Mutations in a minibinder designed against a bacterial Trm112 family protein

The target was a bacterial protein of the Trm112 family, or possibly one domain of it. Its site comprised an N-terminal helix, the following loop and a later stretch of mixed hydrophobic and acidic residues. All structures and binding effects described here were computed, not measured.

Target sequence: MIDKELLEILACPETKEPVHLAEQSLVDELNARIERGEVLNRGGEKVEKTMDGGLVREDRAFLYRIEEDIPIMLIDEAVPLKDLGLQETDATSQ

Starting binder, 81 residues: DEEAIEEIIEAIIEIAEEVLEENGFSKKIQRQVVKIIERAFEKAKKKKKYKKGSYEYYEKAFEASSPATAIIEKAAEKKKQ

The predicted pose of the binder on its target:
């Protein structure tokens, strides 16, 4: 569980933009794609483990995964949501 | 060498803890920040095999410090109250 106070001091490591907790629907969709081996991070590596949650940059361009309650705040580990067609997904997906 | 990188990581963690303490963040938050910093360095160390002692090796270790830098900067902004 990510403490609200912690969220206030977390920021995108690239741009310093604010991050927010990802909606559960986005987490569920990404986890399904991760299980199918369809998700690459910015470093070009396949995301192998499903995540417990995520932190999304304000513009929804990138998601930083949360593993075992620890956010992975590395530029190369970010999941580019635009490439997956998820930048604007919030309630329904096609 | 790898021992020097570990000393740098420890120094970064101490700076982060000090800044957070000065700005009134709880020990719980400080521990969570330390875990974020430590996890970032662990992942960076495992992503590529680096030749020990190269500038690329040290450069990648410093890149892994970017979450600490962002957190320290945000915490210091709250110092003004």
């Amino acid at each position: 569980m990510i403490d609200k106070e912690l969220l206030e001091i977390l920021a995108c490591p690239e741009t310093k933009e604010p991050v927010h907790l990802a909606e559960q629907s986005l987490v569920d969709e990404l986890n399904a794609r991760i299980e199918r081996g369809e998700v690459l991070n910015r470093g070009g590596e396949k995301v192998e483990k499903t995540m417990d949650g995520g932190l999304v940059r304000e513009d929804r361009a990138f998601l930083y995964r949360i593993e075992e309650d620890i956010p992975i705040m590395l530029i190369d580990e970010a999941v580019p949501l635009k490439d997956l067609g998820l930048q604007e997904t919030d309630a329904t997906s096609q | 060498d790898e021992e020097a990188i570990e000393e740098i990581i420890e120094a970064i963690i101490e700076i982060a803890e000090e800044v957070l303490e000065e700005n009134g963040f709880s020990k719980k938050i400080q521990r969570q920040v330390v875990k974020i910093i430590e996890r970032a360095f662990e992942k960076a160390k495992k992503k590529k095999k680096y030749k020990k002692g190269s500038y690329e090796y040290y450069e990648k270790a410093f890149e892994a410090s970017s979450p600490a830098t962002a957190i320290i900067e945000k915490a210091a902004e709250k110092k003004k109250q």

Each mutant was made from, and compared with, the best design so far, called the working design. Mutated positions belong to the binder, and the residues they contacted belong to the target.

1. Ile36Val + Ala40Asn + Ala70Thr. In helix 2, Ile36 packed against Leu6 and Pro71, and Ala40 against Leu74; in helix 3, Ala70 touched Lys16. Predicted recognition of the target improved, and this mutant became the working design. Val36 kept only Pro71, while Thr70 added Ala11. Asn40 hydrogen-bonded to the backbone of Pro71 and Met73 and packed against Ile72 and Leu74. An amide suits exposed backbone, but this mutant alone could not apportion the credit.

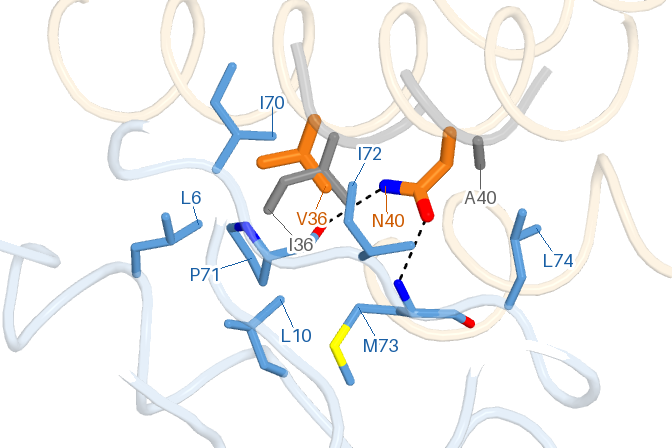
Ile36Val and Ala40Asn near target Leu6, Leu10 and Ile70 to Leu74, with old side chains gray, new ones orange and target residues blue. In every panel, a dashed line is a polar contact in that particular model; only those that persist from model to model count as bonds in the text.

2. Ala44Phe. Ala44, in helix 2, rested against Leu74. The mutation made the modelled binder less sticky and was dropped. Phe44 only grazed Leu74, and the contacts of Lys47 with Asp76 and Pro67 with Leu74 disappeared, suggesting that the ring fitted poorly.

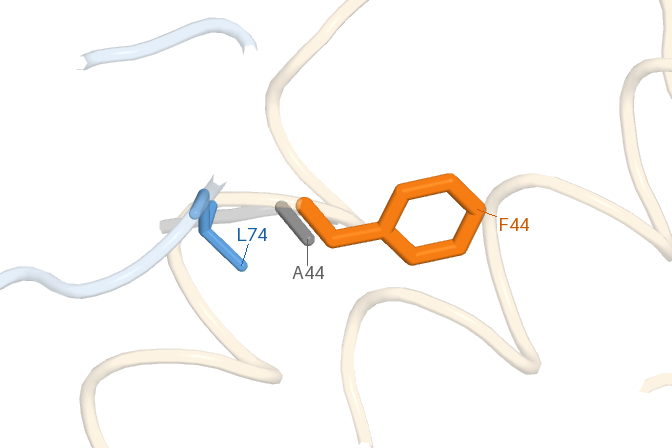
Ala44Phe beside target Leu74.

3. Glu63Asn. Glu63, in helix 3, lay close to the similarly charged Asp76. The mutation tightened the predicted hold on the target and was carried forward. Asn63 packed against Ile75, and its neutral side chain probably relieved repulsion from Asp76.

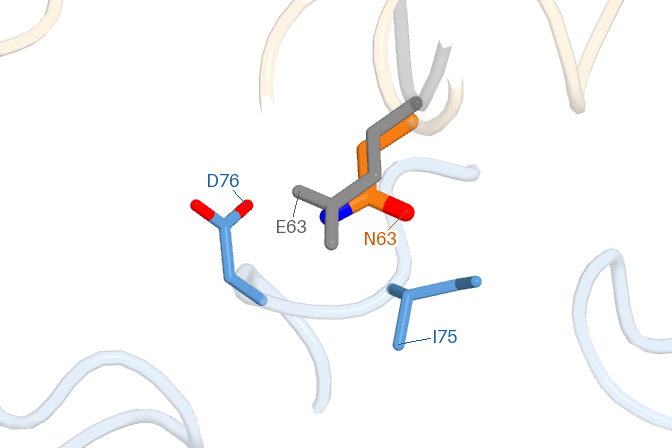
Glu63Asn near target Ile75 and Asp76.

4. Pro67Ser. Pro67, in helix 3, packed against Met73 and Leu74. Its replacement greatly weakened the computed interaction and was discarded. Ser67 still touched Met73 and hydrogen-bonded to its backbone, but lost Leu74, as did Ala44. The new bond apparently could not replace proline's rigid, nonpolar ring.

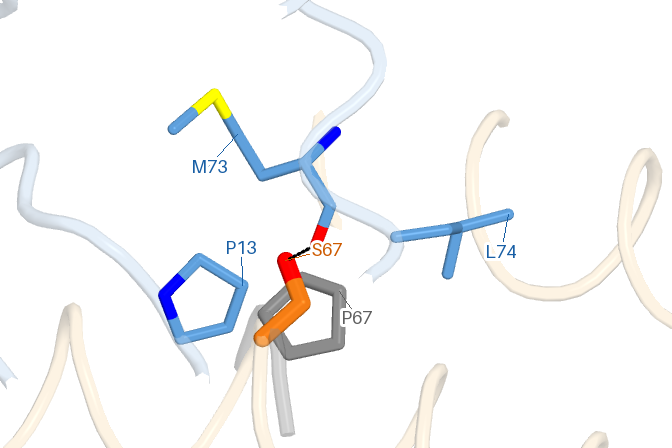
Pro67Ser with target Pro13, Met73 and Leu74.

5. Lys47Leu. Lys47, in a loop, formed salt bridges with Glu45, Asp76 and Glu77. By prediction, the mutation would make binding weaker, and it was not kept. Leu47 found no stable partner, although binder Lys46 and Lys60 paired with Glu45 and Asp76, respectively. A purely hydrophobic side chain seemed ill suited to this acidic patch.

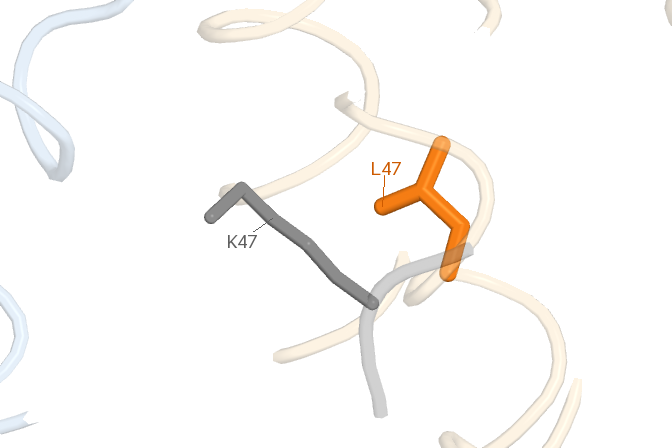
Lys47Leu, with the old binder laid onto the new pose and no target residue near enough to draw.

6. Phe25Gln. Phe25, in the loop before helix 2, lay against Glu5 and Ile9. Predicted recognition was far poorer in this mutant, so phenylalanine stayed. Gln25 only brushed Ile9, and Lys74 lost Ala11 and Lys16. The aromatic ring probably supplied nonpolar cover for the target's N-terminal helix that glutamine could not.

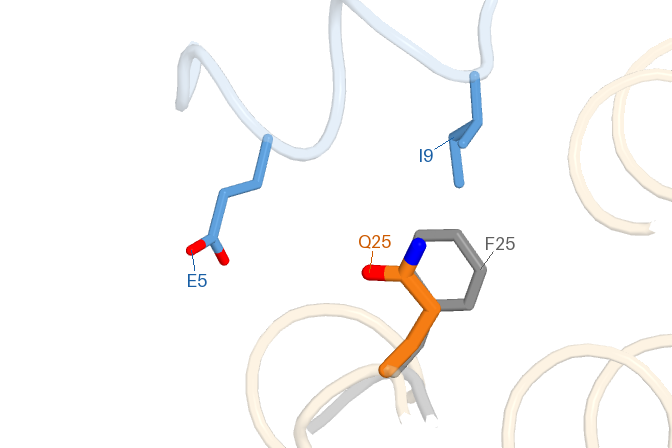
Phe25Gln beside target Glu5 and Ile9.

7. Lys43Met. Lys43, in helix 2, formed a salt bridge with Glu67 and packed against Ile72, but sat near the positive Arg65. Methionine left the modelled binder about as sticky as before and was not adopted. Met43 made only glancing contacts. Losing an attraction and a repulsion together may have had little net effect.

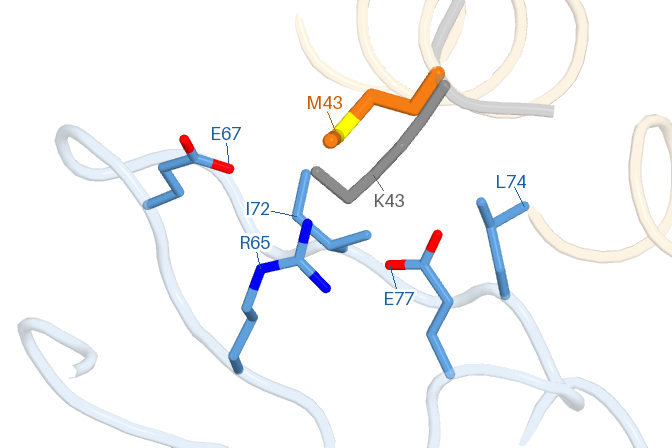
Lys43Met among target Arg65, Glu67, Ile72, Leu74 and Glu77.

8. Asn40Ala. Asn40 bonded to the backbone of Pro71 and Met73 and touched Ile72 and Leu74. Reverting it left the predicted hold much looser, so asparagine was retained. Ala40 touched only Leu74, and contacts recovered elsewhere, including Gln32 with Leu6 and Lys35 with Ile70, did not compensate. This reversion isolated Asn40 as a major contributor, probably through its hydrogen bonds.

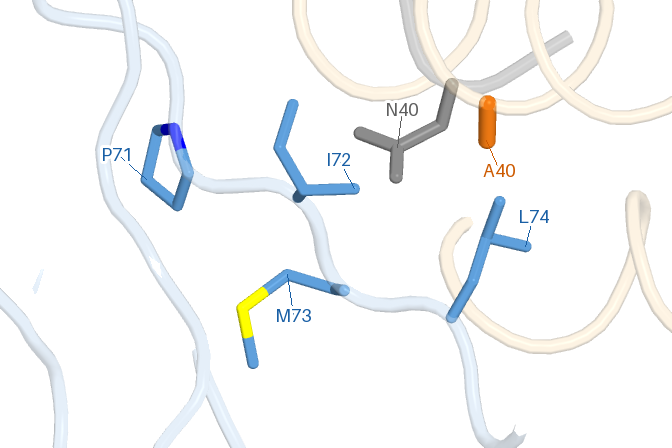
Asn40Ala beside target Pro71, Ile72, Met73 and Leu74.

9. Lys74Ala. Binder Lys74, in helix 3, packed against Ile9 and Ala11 and hydrogen-bonded to the backbone of Lys16. Shortening it left the computed interaction essentially unchanged, and the working design stood. Ala74 kept only Ile9, so the longer reach and the hydrogen bond appeared dispensable.

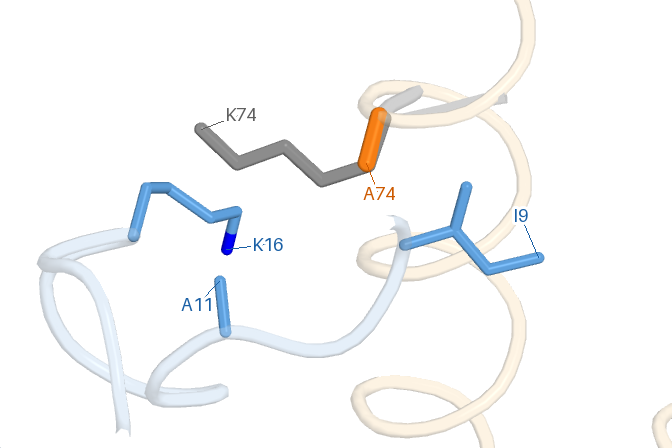
Lys74Ala with target Ile9, Ala11 and Lys16.

10. Gln32Asn + Ala75Leu + Lys80Arg. Gln32, in helix 2, grazed Asp3 and Leu6; in helix 3, Ala75 grazed Ile9 and Lys80 paired with Glu8. Binding was predicted to be much weaker, and the set was rejected. Asn32 remained marginal, while Leu75 and Arg80 had no lasting contacts. Phe25 lost Glu5 and Pro67 lost Leu74, hinting at a wider disturbance that could not be assigned to one mutation.

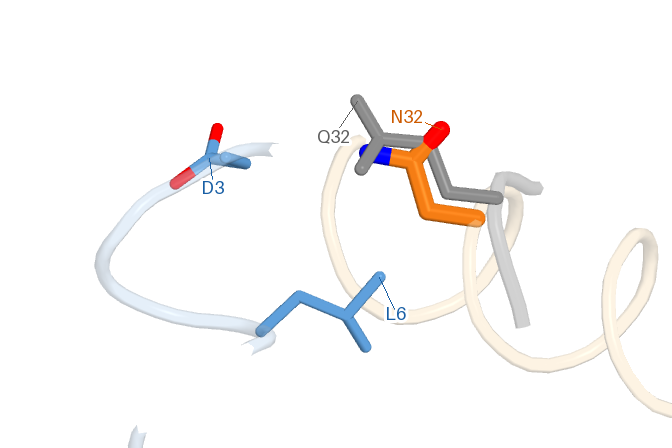
Gln32Asn near target Asp3 and Leu6.

11. Arg39Gln. Arg39, in helix 2, formed a salt bridge with Glu68 and packed against Ile70. Predicted recognition roughly equalled that of the working design, which was retained. Gln39 lost the bridge but kept Ile70, which Lys35 now also touched. The charge pair evidently added little, or the extra packing offset its loss.

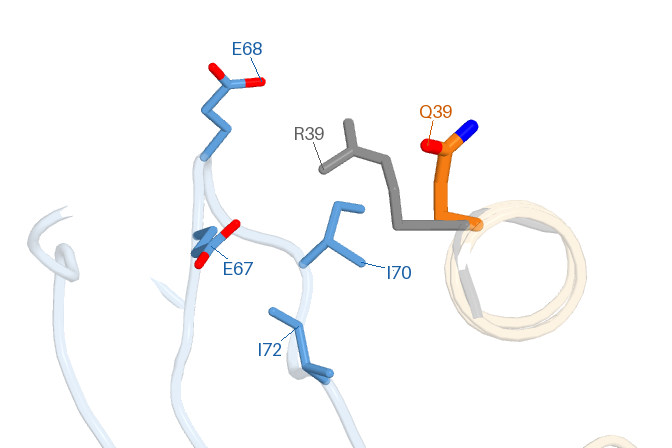
Arg39Gln with target Glu67, Glu68, Ile70 and Ile72.

12. Ser26Gly + Ala44Val + Glu73Gln. Ser26, in a loop, and Glu73, in helix 3, lightly touched Glu5 and Lys16, respectively, while Ala44 packed against Leu74. Together the mutations made the modelled binder less sticky and were dropped. Gly26 had no steady contact, Val44 kept Leu74 and Gln73 still skimmed Lys16. As with Phe44, Lys47 stopped packing against Asp76, so bulk at position 44 was a possible but unisolated cause.

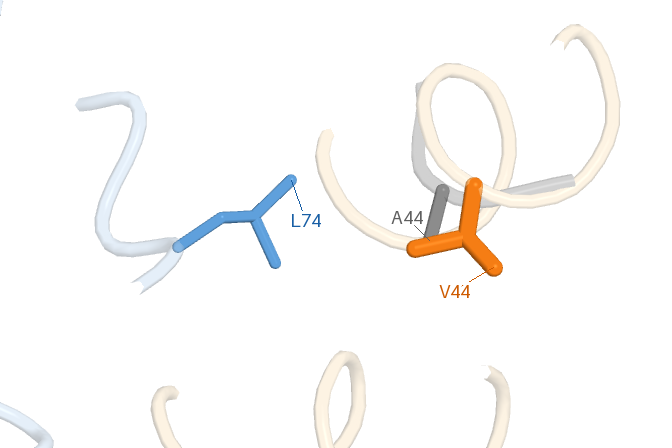
Ala44Val beside target Leu74.

13. Lys47His + Ala64Met + Lys74Met. Lys47 paired with Glu45, Asp76 and Glu77; Ala64, in helix 3, brushed Leu74; and Lys74 contacted Ile9, Ala11 and Lys16. The predicted hold stayed about as it was, and the set was not adopted. His47 hydrogen-bonded to Glu77, Met64 remained marginal and Met74 kept Ile9 and Ala11. Unlike leucine, histidine preserved a polar link to the acidic patch, which may have sufficed, though the other mutations could have masked a cost.

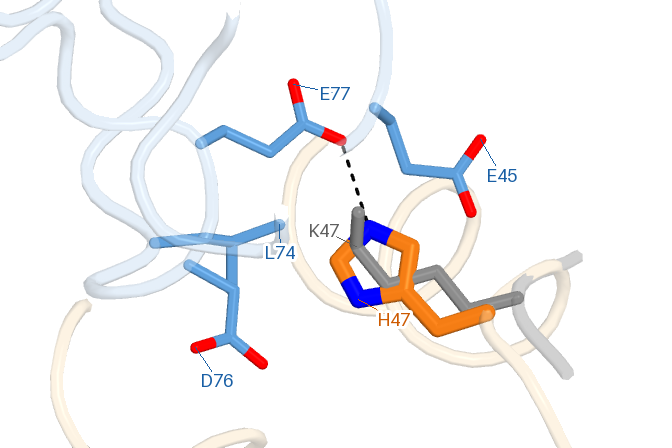
Lys47His with target Glu45, Leu74, Asp76 and Glu77.

14. Asn40Phe. Asn40 contacted the Pro71 to Leu74 segment through backbone hydrogen bonds and packing. Phenylalanine greatly weakened the computed interaction and was discarded. Phe40 packed against Met73 and Leu74 without those bonds, while Ala44 lost Leu74 and Lys47 lost Asp76. Since small and large nonpolar residues both fared badly, hydrogen bonding probably mattered more here than bulk.

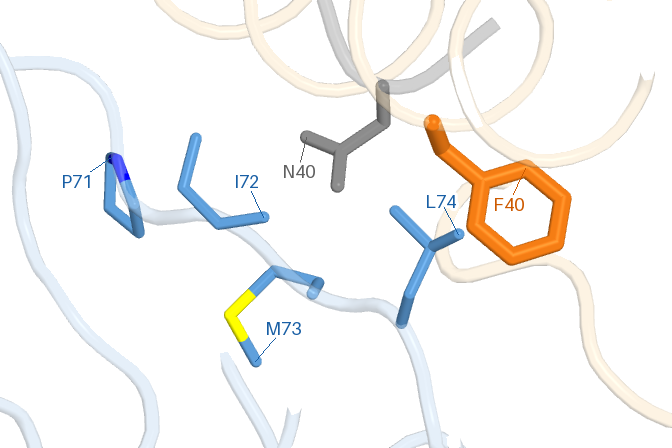
Asn40Phe beside target Pro71, Ile72, Met73 and Leu74.

15. Ile29Met. Ile29, in helix 2, packed against Asp3 and Glu5. Binding was predicted to be stronger, and this mutant became the working design. Met29 kept Glu5 and exchanged Asp3 for Leu6, its flexible chain plausibly reaching a better hydrophobic partner. The gain came even though Asn63 lost Ile75 and Lys74 lost its hydrogen bond to Lys16.

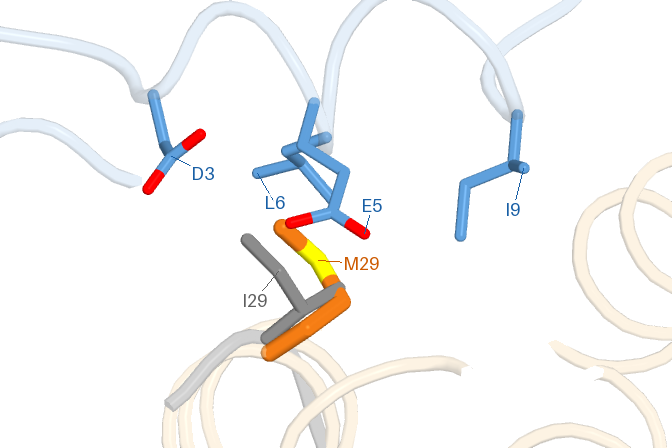
Ile29Met with target Asp3, Glu5, Leu6 and Ile9.

16. Lys43Val. Lys43 still paired with Glu67 near Arg65, and touched Ile72 and Glu77. Predicted recognition was about equal in this mutant, and lysine stayed. Val43 packed against Ile72, Leu74 and Glu77 without a salt bridge, again suggesting that the charge offered little net benefit.

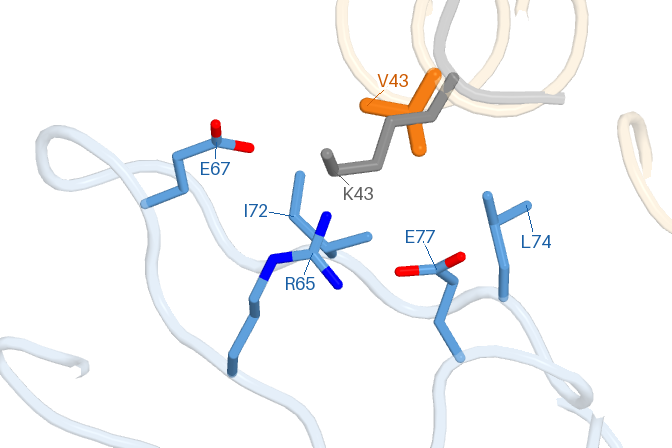
Lys43Val among target Arg65, Glu67, Ile72, Leu74 and Glu77.

17. Lys43Gln. Lys43 began with the same contacts to Glu67, Ile72 and Glu77. Glutamine made the modelled binder no more or less sticky to any clear degree and was not adopted. Gln43 packed against Leu74 and hydrogen-bonded to Glu77. This position appeared to accommodate charged, polar and nonpolar side chains alike.

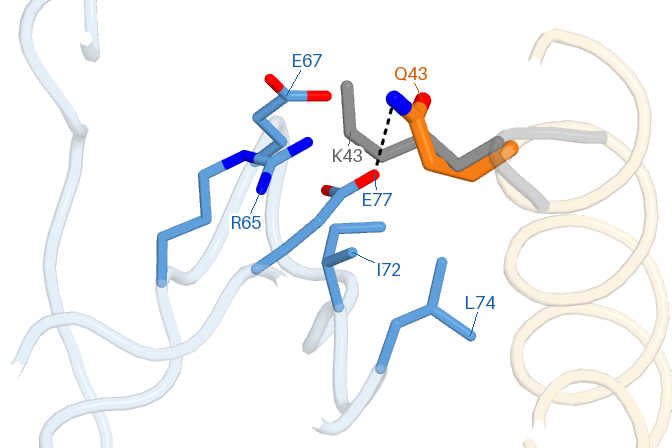
Lys43Gln among target Arg65, Glu67, Ile72, Leu74 and Glu77.

The best design was mutant 15, carrying Ile29Met + Ile36Val + Ala40Asn + Glu63Asn + Ala70Thr. Its interface was modelled with confidence, and its predicted binding was far better than that of the starting binder.

Final sequence: DEEAIEEIIEAIIEIAEEVLEENGFSKKMQRQVVKVIERNFEKAKKKKKYKKGSYEYYEKAFNASSPATTIIEKAAEKKKQ

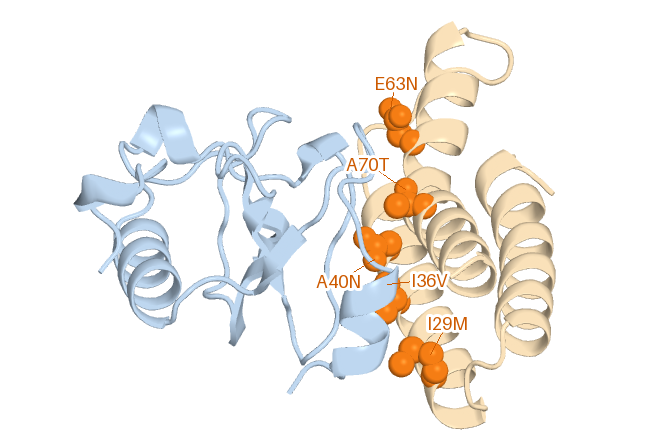
The whole final complex, with the target pale blue, the binder pale orange and side chains that differ from the start shown as orange spheres.

Overall, the predictions favored a binder anchored at Asn40, hydrogen-bonded to the target backbone at Pro71 and Met73; at Pro67, packed against Met73 and Leu74; and at Phe25, covering Glu5 and Ile9. They also favored methionine at position 29 for Leu6, a small residue at 44 against Leu74, neutral asparagine at 63 near Asp76, and lysine or possibly histidine at 47 facing the acidic patch. Binder positions 39, 43 and 74 tolerated the substitutions tried. The choices to avoid, on these predictions, were nonpolar residues at 40, small or flexible polar replacements for Pro67 and Phe25, a large ring at 44, leucine at 47 and a negative charge beside target Asp76.